# Substitutions in a nanobody against a limonene-1,2-epoxide hydrolase domain-containing protein

The target is a limonene-1,2-epoxide hydrolase domain-containing protein from Pseudomonadota.

Target sequence: MSANTQVVMDFVDAWNARDFDRIMSFFDEDSFYHNLPMDPVTGTAAIRGVLEAFFNSASDIDWVVHAISETADGTVLTERSDKFLINRQWMTLPVMGAFEMDGNIIRKWRDYFDLKTFESEMARVSA

Starting nanobody, numbered sequentially along the chain: QVQLQESGGGLVQPGGSLRLSCAASGTLSDIKFVGWYRQAPGKERELVASIFMEDITLYAESVEGRFTISRDNVKNTLYLQMNSLKPEDTAMYYCRDLSEESWGQGTQVTVSS

Computed backbone of the complex, before any changes:
Amino acid sequence: MSANTQVVMDFVDAWNARDFDRIMSFFDEDSFYHNLPMDPVTGTAAIRGVLEAFFNSASDIDWVVHAISETADGTVLTERSDKFLINRQWMTLPVMGAFEMDGNIIRKWRDYFDLKTFESEMARVSA
Amino acid sequence: QVQLQESGGGLVQPGGSLRLSCAASGTLSDIKFVGWYRQAPGKERELVASIFMEDITLYAESVEGRFTISRDNVKNTLYLQMNSLKPEDTAMYYCRDLSEESWGQGTQVTVSS
């Protein structure tokens, strides 16, 4: 496992441990985060706001990495199931992610997922 | 930058309801991620409700089923409808652009008999 893939696995582990301070330690003022169906955000303040909304909605978190790889230029690619326990039901979102790394900092994070799937899952657990 | 002003707090008995309002000085629909925080005495601020884009809402587990966030882009106002209030909901409530660091004055909600 490369250094960059280990940092991304550590980031996933921070979510699974529900360690919000640790999660935020992977970002700085130049970090870029983009859930592709939505608008991107830049910097720790904006990233915190978005991540906190998901974090606070869930009583448990289980991000499952099905595949992880690194490109020749150091970008880490993941296939994941991001699961959040919301209203006592598991919301599950299949995600493909790309992480551009700068040492221990995520420089750019893009998550690709189907918006209709996300909306359907959120509606189901909120019913 | 859009400025947000909270109102609608007050004293209410347990089981009661309040609706908080958050008036935007600019265009509310320009705020991509907006929500309500609360801070009880001696506690950290807690994000309790948020809206992503137009209609995706997220709620903290402690308020799920009791609080409803909504926004009216014509009136440029964000709302928090709080039902079945408990003493534990006593806090200063803030509306906020989730991507910003600044805080307004807030509006006090006190739930006591």
């Amino acid at each position: 496992m490369s250094a960059n893939t280990q940092v991304v696995m550590d980031f996933v582990d921070a979510w699974n441990a529900r360690d919000f301070d640790r999660i935020m330690s992977f970002f700085d003022e130049d970090s870029f985060y983009h859930n592709l169906p939505m608008d991107p955000v830049t910097g720790t303040a904006a990233i915190r706001g978005v991540l906190e909304a998901f974090f606070n909605s869930a009583s448990d978190i289980d991000w499952v990495v099905h595949a992880i790889s690194e490109t020749a230029d150091g970008t880490v690619l993941t296939e994941r199931s991001d699961k959040f326990l919301i209203n006592r039901q598991w919301m599950t979102l299949p995600v493909m992610g790309a992480f551009e790394m700068d040492g221990n900092i995520i420089r750019k994070w893009r998550d690709y997922f189907d918006l209709k799937t996300f909306e359907s899952e959120m509606a189901r657990v909120s019913a | 930058q859009v400025q947000l002003q909270e109102s609608g707090g007050g004293l209410v008995q347990p089981g009661g309801s309040l609706r908080l309002s958050c008036a935007a000085s600019g265009t509310l629909s320009d705020i991509k991620f907006v929500g309500w925080y609360r801070q009880a005495p001696g506690k950290e601020r807690e994000l309790v409700a948020s809206i992503f884009m137009e209609d995706i809402t997220l709620y903290a587990e402690s308020v799920e089923g009791r609080f409803t966030i909504s926004r009216d882009n014509v009136k440029n106002t964000l709302y928090l409808q709080m039902n079945s209030l408990k003493p534990e909901d006593t806090a200063m409530y803030y509306c906020r652009d989730l991507s910003e660091e600044s805080w307004g004055q807030g509006t006090q909600v006190t739930v006591s008999s």

All structures and binding outcomes here come from computation rather than experiment.

## F33M/S50I

Binder F33, in CDR1, rests against target V41 and V50, while S50, in CDR2, only grazes target A53. Predicted affinity drops sharply relative to the starting design, which stays the parent. The mutant has no reliable pose. Losing the aromatic ring or crowding the interface with isoleucine could each be responsible.

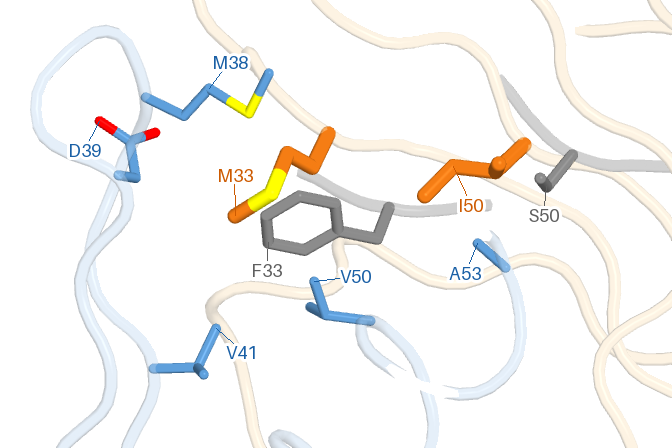
F33M/S50I near target M38, D39, V41, V50 and A53, with old side chains gray, new ones orange and target residues blue. In every panel, a dashed line is a polar contact in that particular model; a bond that most other predictions lack is treated as absent in the text.

## S99Y

S99, in CDR3, makes marginal contact with A46 on a target helix. Taken on its own, S99Y appears to strongly disfavor predicted binding, and it is dropped. No convincing pose emerges, plausibly because a tyrosine ring is too large for the space beside that helix.

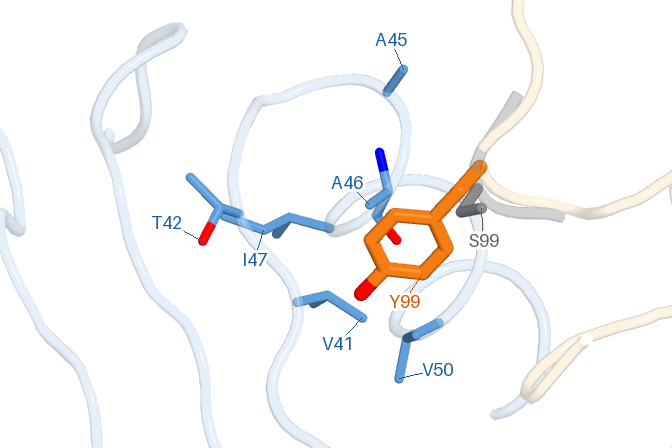
S99Y laid onto the parent's pose, near target V41, A45, A46 and V50.

## I56N/T57L

In CDR2, I56 leans on target F118 and T57 brushes target M122. The predicted effect is severely detrimental, so the parent stands. This mutant cannot be placed with confidence. A polar asparagine is a poor partner for phenylalanine, but the leucine could also be at fault.

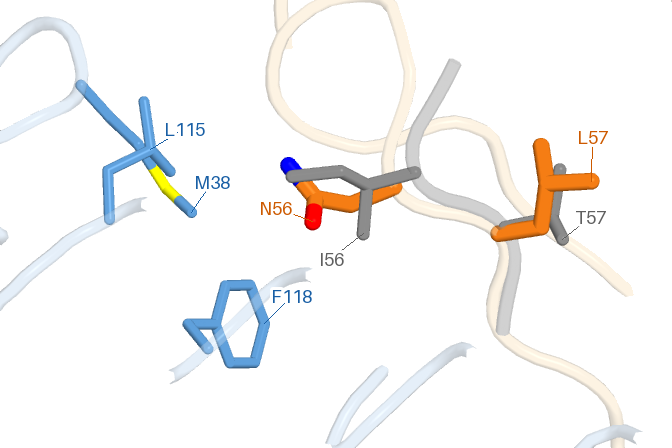
I56N/T57L laid onto the parent's pose, near target M38, L115 and F118.

## M53L/S99T

M53, in CDR2, lies against target M38, and S99 just reaches target A46. The computed binding call is a large gain, and this mutant becomes the parent.

L53 keeps M38 and adds target L115, bridging a loop and a helix. T99 sits properly against A46. Elsewhere, framework L47 gains a backbone hydrogen bond to target E52, and binder I56 reaches target E119. Branched leucine and threonine's extra methyl probably fill small nonpolar gaps, though their shares of the gain cannot be separated.

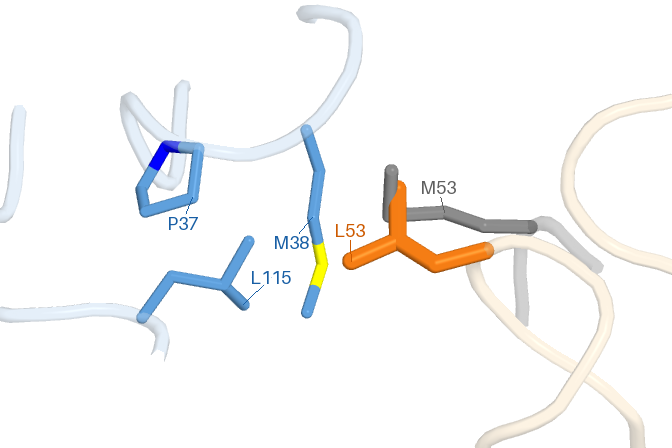
M53L beside target P37, M38 and L115.

## T57I

Binder T57 has only a glancing contact with target M122. Modelled affinity falls far below the parent's, and the substitution is discarded. Isoleucine gets no better hold on M122, while the binder loses the L47 hydrogen bond to target E52 and the I56 contact with target E119. The binder may sit slightly differently, but the local contacts do not explain so large a loss.

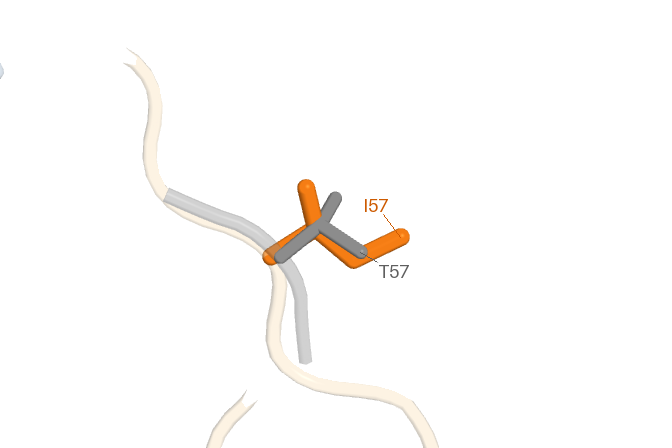
T57I, with no target residue close enough to be drawn.

## L53G/E100A

Binder L53 spans target M38 and L115, whereas E100, in CDR3, has no lasting target contact. The pair appears to disfavor predicted binding and is not kept. Neither new residue holds onto the target, and binder L47 loses its hydrogen bond to target E52. Removing the leucine's hydrophobic packing is the likelier cause, although it is not tested alone.

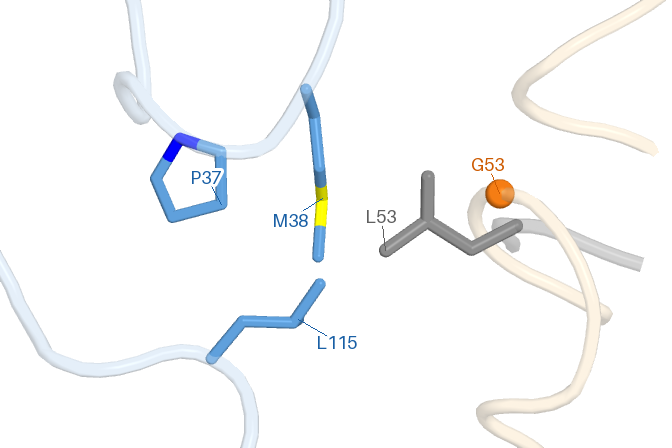
L53G near target P37, M38 and L115.

## L53F/Y59L

L53 again starts against target M38 and L115, and Y59, in CDR2, skims target N56 and S57. The predicted effect is roughly neutral, leaving the parent in place. F53 trades the leucine's partners for target D39, L59 stays peripheral, and binder A60 picks up target N56. The new contacts may offset the lost ones, so reaching L115 does not look essential.

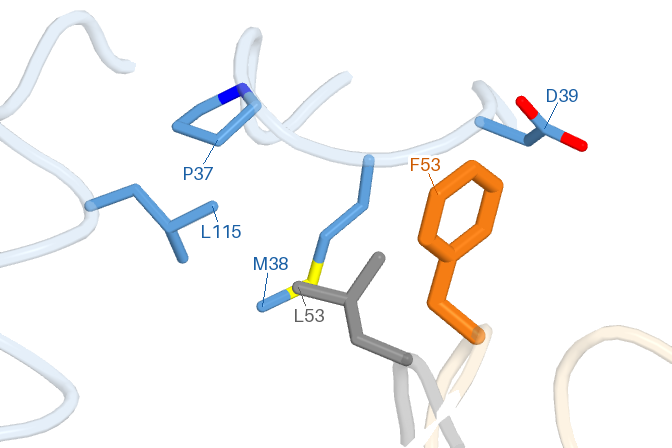
L53F near target P37, M38, D39 and L115.

## F33M/F52L

Binder F33 covers target M38, V41 and V50, while F52, in CDR2, meets target M38, V50, A53 and F54. The computed call is essentially no change, and both phenylalanines stay.

M33 retains only V50, and L52 keeps M38, A53 and F54. This greasy patch seems to accept aliphatic side chains as well as rings. That casts suspicion on S50I in the earlier F33M/S50I mutant, although the parent and the accompanying substitution differ.

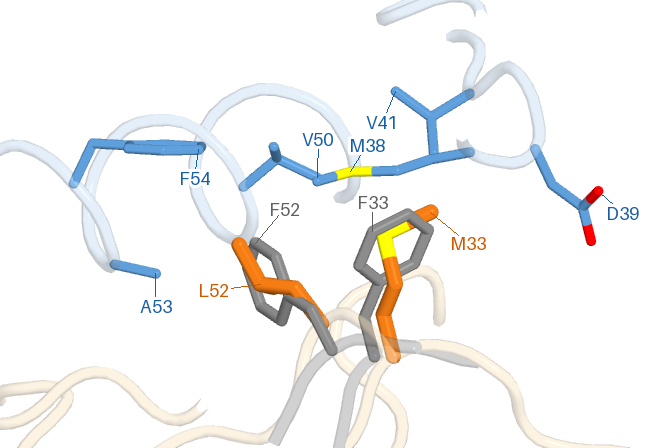
F33M/F52L against target M38, D39, V41, V50, A53 and F54.

## V34I/L58M

V34, in CDR1, makes no persistent target contact. L58, in CDR2, touches target A53, F54, S57 and M122. Predicted affinity increases, making this the new parent.

I34 still stays clear of the target, and M58 keeps just A53 and F54, so the contacts do not account for the gain. Flexible methionine might fit more comfortably, or isoleucine might support the binder's loops from within.

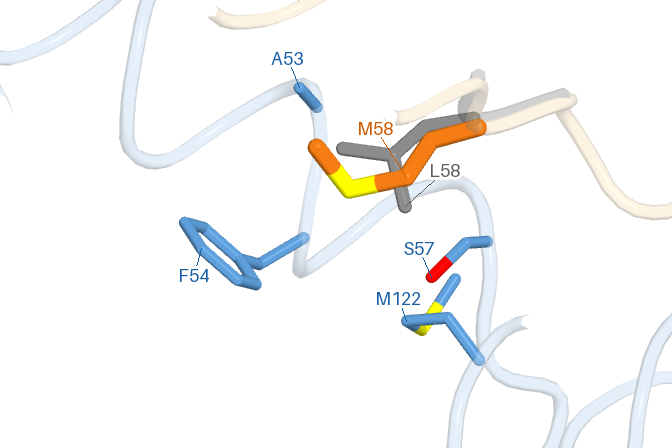
L58M near target A53, F54, S57 and M122.

## K32Q

K32, in CDR1, is at the edge of contact with D39 in a target loop. By itself, K32Q appears to favor predicted binding, and it is carried forward.

Q32 lies against D39 and hydrogen-bonds to its backbone. Binder I56 and M58 both gain target M122, while binder F33 gives up a contact with D39. A well-placed amide probably anchors this loop better than a mobile lysine does, despite lysine's complementary charge.

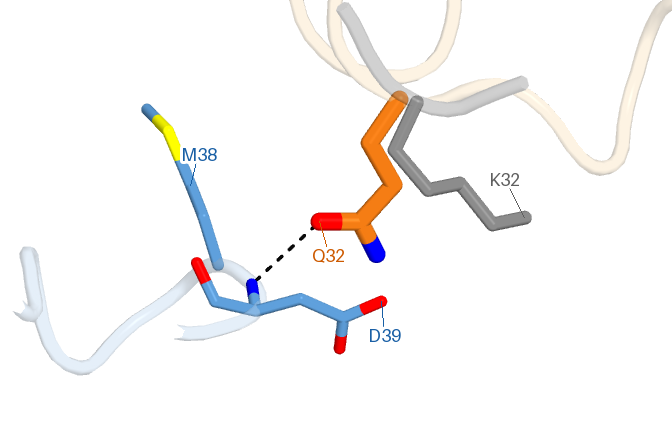
K32Q beside target M38 and D39.

## T57I/E101P

Binder T57 now grazes target M122 and S126, and E101, in CDR3, rests on target A45. The modelled effect is about neutral, so the parent is retained.

I57 remains marginal and P101 lets go of the target. Binder M58 gains target S57, while framework E64 loses target N87. The earlier penalty for T57I does not recur, which could reflect either the changed parent or the accompanying proline.

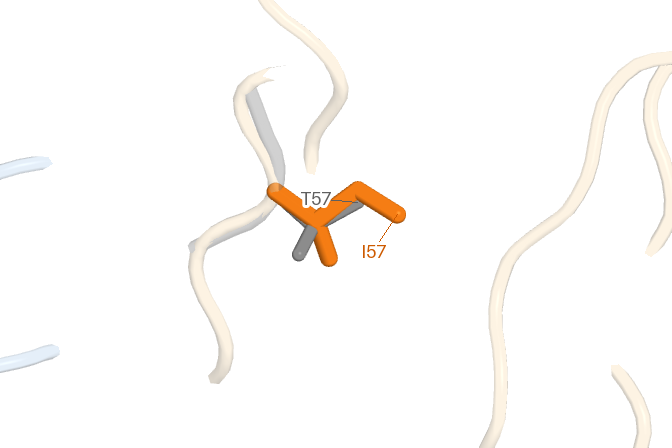
T57I, with no target residue near enough to show.

## F33S/L53S

Binder F33 sits on target M38, V41 and V50, and L53 on target M38 and L115. The predicted binding call is a heavy loss, and the mutant is set aside. Neither serine keeps a stable target contact. Each position has accepted another large hydrophobic residue, so the likely problem is that small polar side chains leave the surface around M38 uncovered.

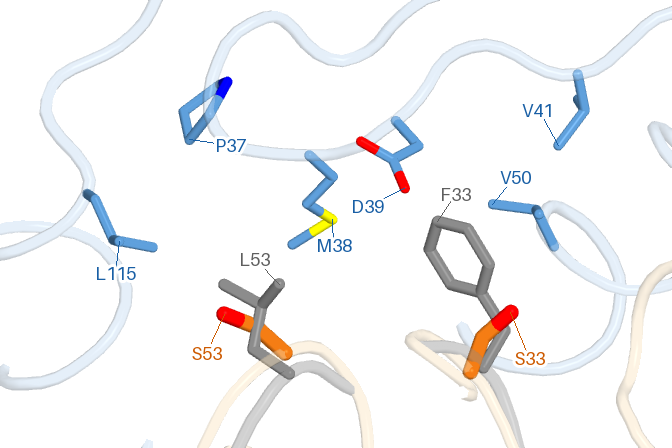
F33S/L53S near target P37, M38, D39, V41, V50 and L115.

## Q32R/M58L

Binder Q32 hydrogen-bonds to the backbone of target D39, and M58 contacts target A53, F54 and M122. Computed affinity decreases, so the parent keeps both residues.

R32 forms a salt bridge with D39 but lacks the backbone bond. L58 touches the same residues as methionine, while binder I56 loses M122 and binder F33 regains D39. An exposed salt bridge may be worth less than the glutamine's bond, in line with K32Q, but reverting position 58 could contribute too.

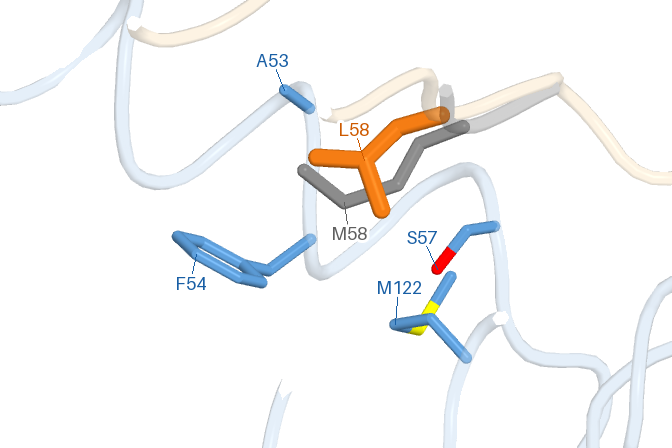
M58L near target A53, F54, S57 and M122.

## F33Y

The ring of binder F33 contacts target M38, V41 and V50. In isolation, F33Y appears about neutral for predicted binding and is not adopted. Y33 keeps M38 and V50, loses V41 and hydrogen-bonds to the backbone of target D39, while binder M58 gains target S57. The new bond may only repay the cost of taking the hydroxyl out of water.

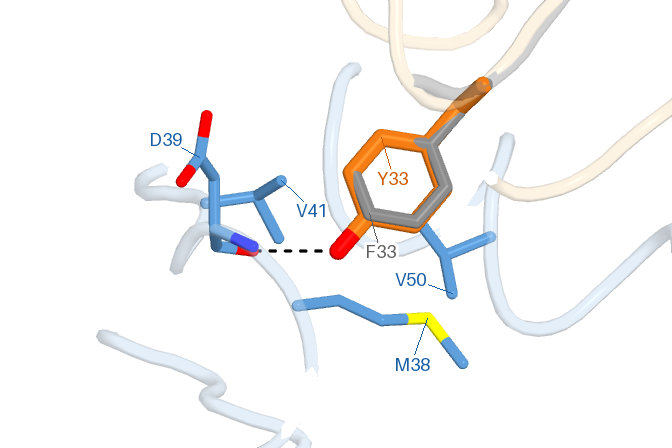
F33Y beside target M38, D39, V41 and V50.

## I56V/Y59F

Binder I56 lies along target F118, E119 and M122, and Y59 is on the fringe of target N56 and S57. The predicted effect is close to neutral, and the parent is unchanged. V56 holds F118 and M122 but not E119, F59 stays peripheral, and binder L53 loses target L115. Valine apparently preserves enough hydrophobic contact, and the tyrosine hydroxyl seems dispensable.

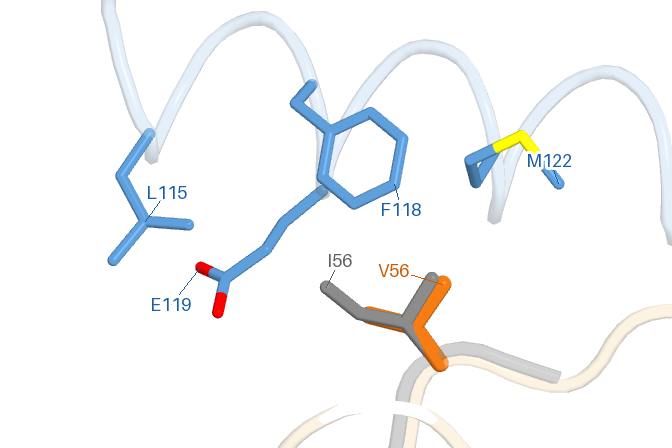
I56V near target L115, F118, E119 and M122.

## F33Y/T99S

Binder F33 rests on target M38, V41 and V50, and T99 on target A46. The computed call is no appreciable change, so neither substitution is kept.

Y33 retains those partners and adds target D39, including the backbone hydrogen bond. S99 only brushes V41 and A46. In the framework, Y37 gains packing and a hydrogen bond with target E52, while E64 loses target N87. Since F33Y alone is neutral, threonine's methyl seems to matter little here, which hints that M53L supplied more of their earlier joint gain.

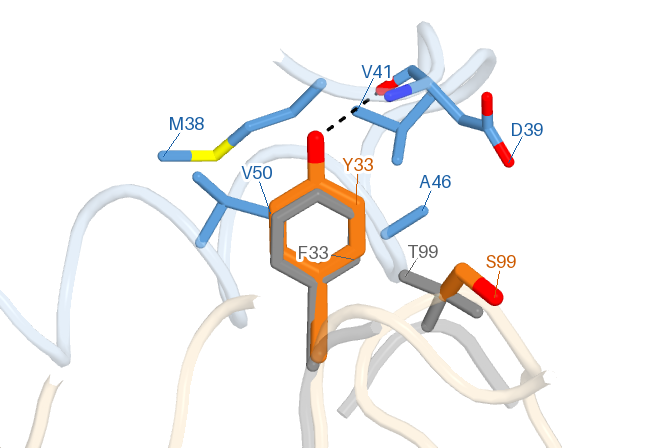
F33Y/T99S near target M38, D39, V41, A46 and V50.

## F33Y/E101P

Binder F33 starts on target M38, V41 and V50, and E101 on target A45. Predicted affinity is roughly maintained, and the parent stays. Y33 again exchanges V41 for a hydrogen bond to the target D39 backbone, P101 loses A45, and binder M58 gains target S57. The result resembles F33Y alone, suggesting that the A45 contact contributes little.

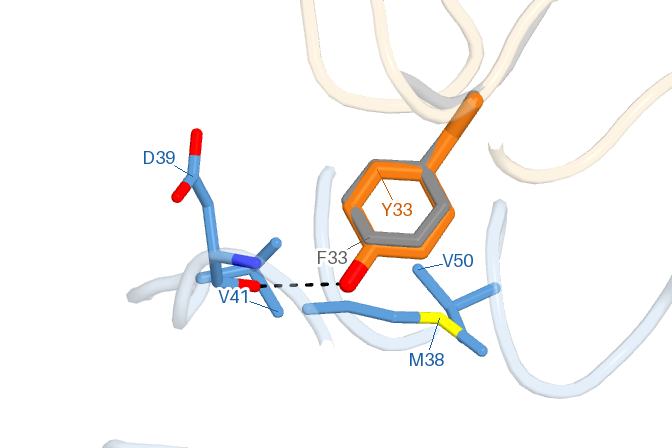
F33Y near target M38, D39, V41 and V50.

## The resulting design

The best design overall carries K32Q/V34I/M53L/L58M/S99T. It has a confidently modelled interface and is predicted to bind far better than the starting nanobody.

Final sequence: QVQLQESGGGLVQPGGSLRLSCAASGTLSDIQFIGWYRQAPGKERELVASIFLEDITMYAESVEGRFTISRDNVKNTLYLQMNSLKPEDTAMYYCRDLTEESWGQGTQVTVSS

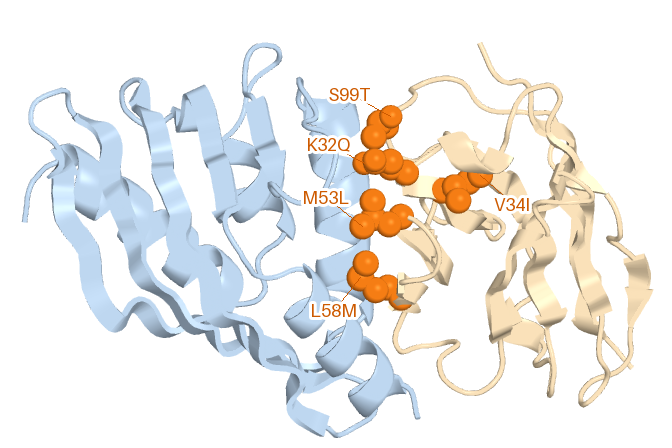
The whole final complex, with the target pale blue, the binder pale orange and side chains that differ from the start as orange spheres.

## What this target wants from a binder

The predictions favor broad hydrophobic coverage of target M38, V41, V50, A53 and F54, extending to L115, F118 and M122. Binder positions 33, 52, 53, 56 and 58 provide it, with F, F, L, I and M respectively in the best design. Size and nonpolar character seem to count for more than identity, since M33, Y33, L52, F53 and V56 all appear in neutral mutants.

At target D39, they favor glutamine at binder position 32, bonded to the backbone, over a positive charge. Position 99 suits a small residue such as threonine or serine beside target A46. Framework L47 and E61 add backbone hydrogen bonds around target E52 and N56, though neither is varied here. Binder positions 59 and 101 look permissive.

The predictions argue against tyrosine at 99 and against stripping the hydrophobic side chains from 33 and 53. S50I and I56N are suspect, though each is seen only in a pair. Threonine is the safer choice at 57, where larger hydrophobic residues accompany either a steep predicted loss or no gain.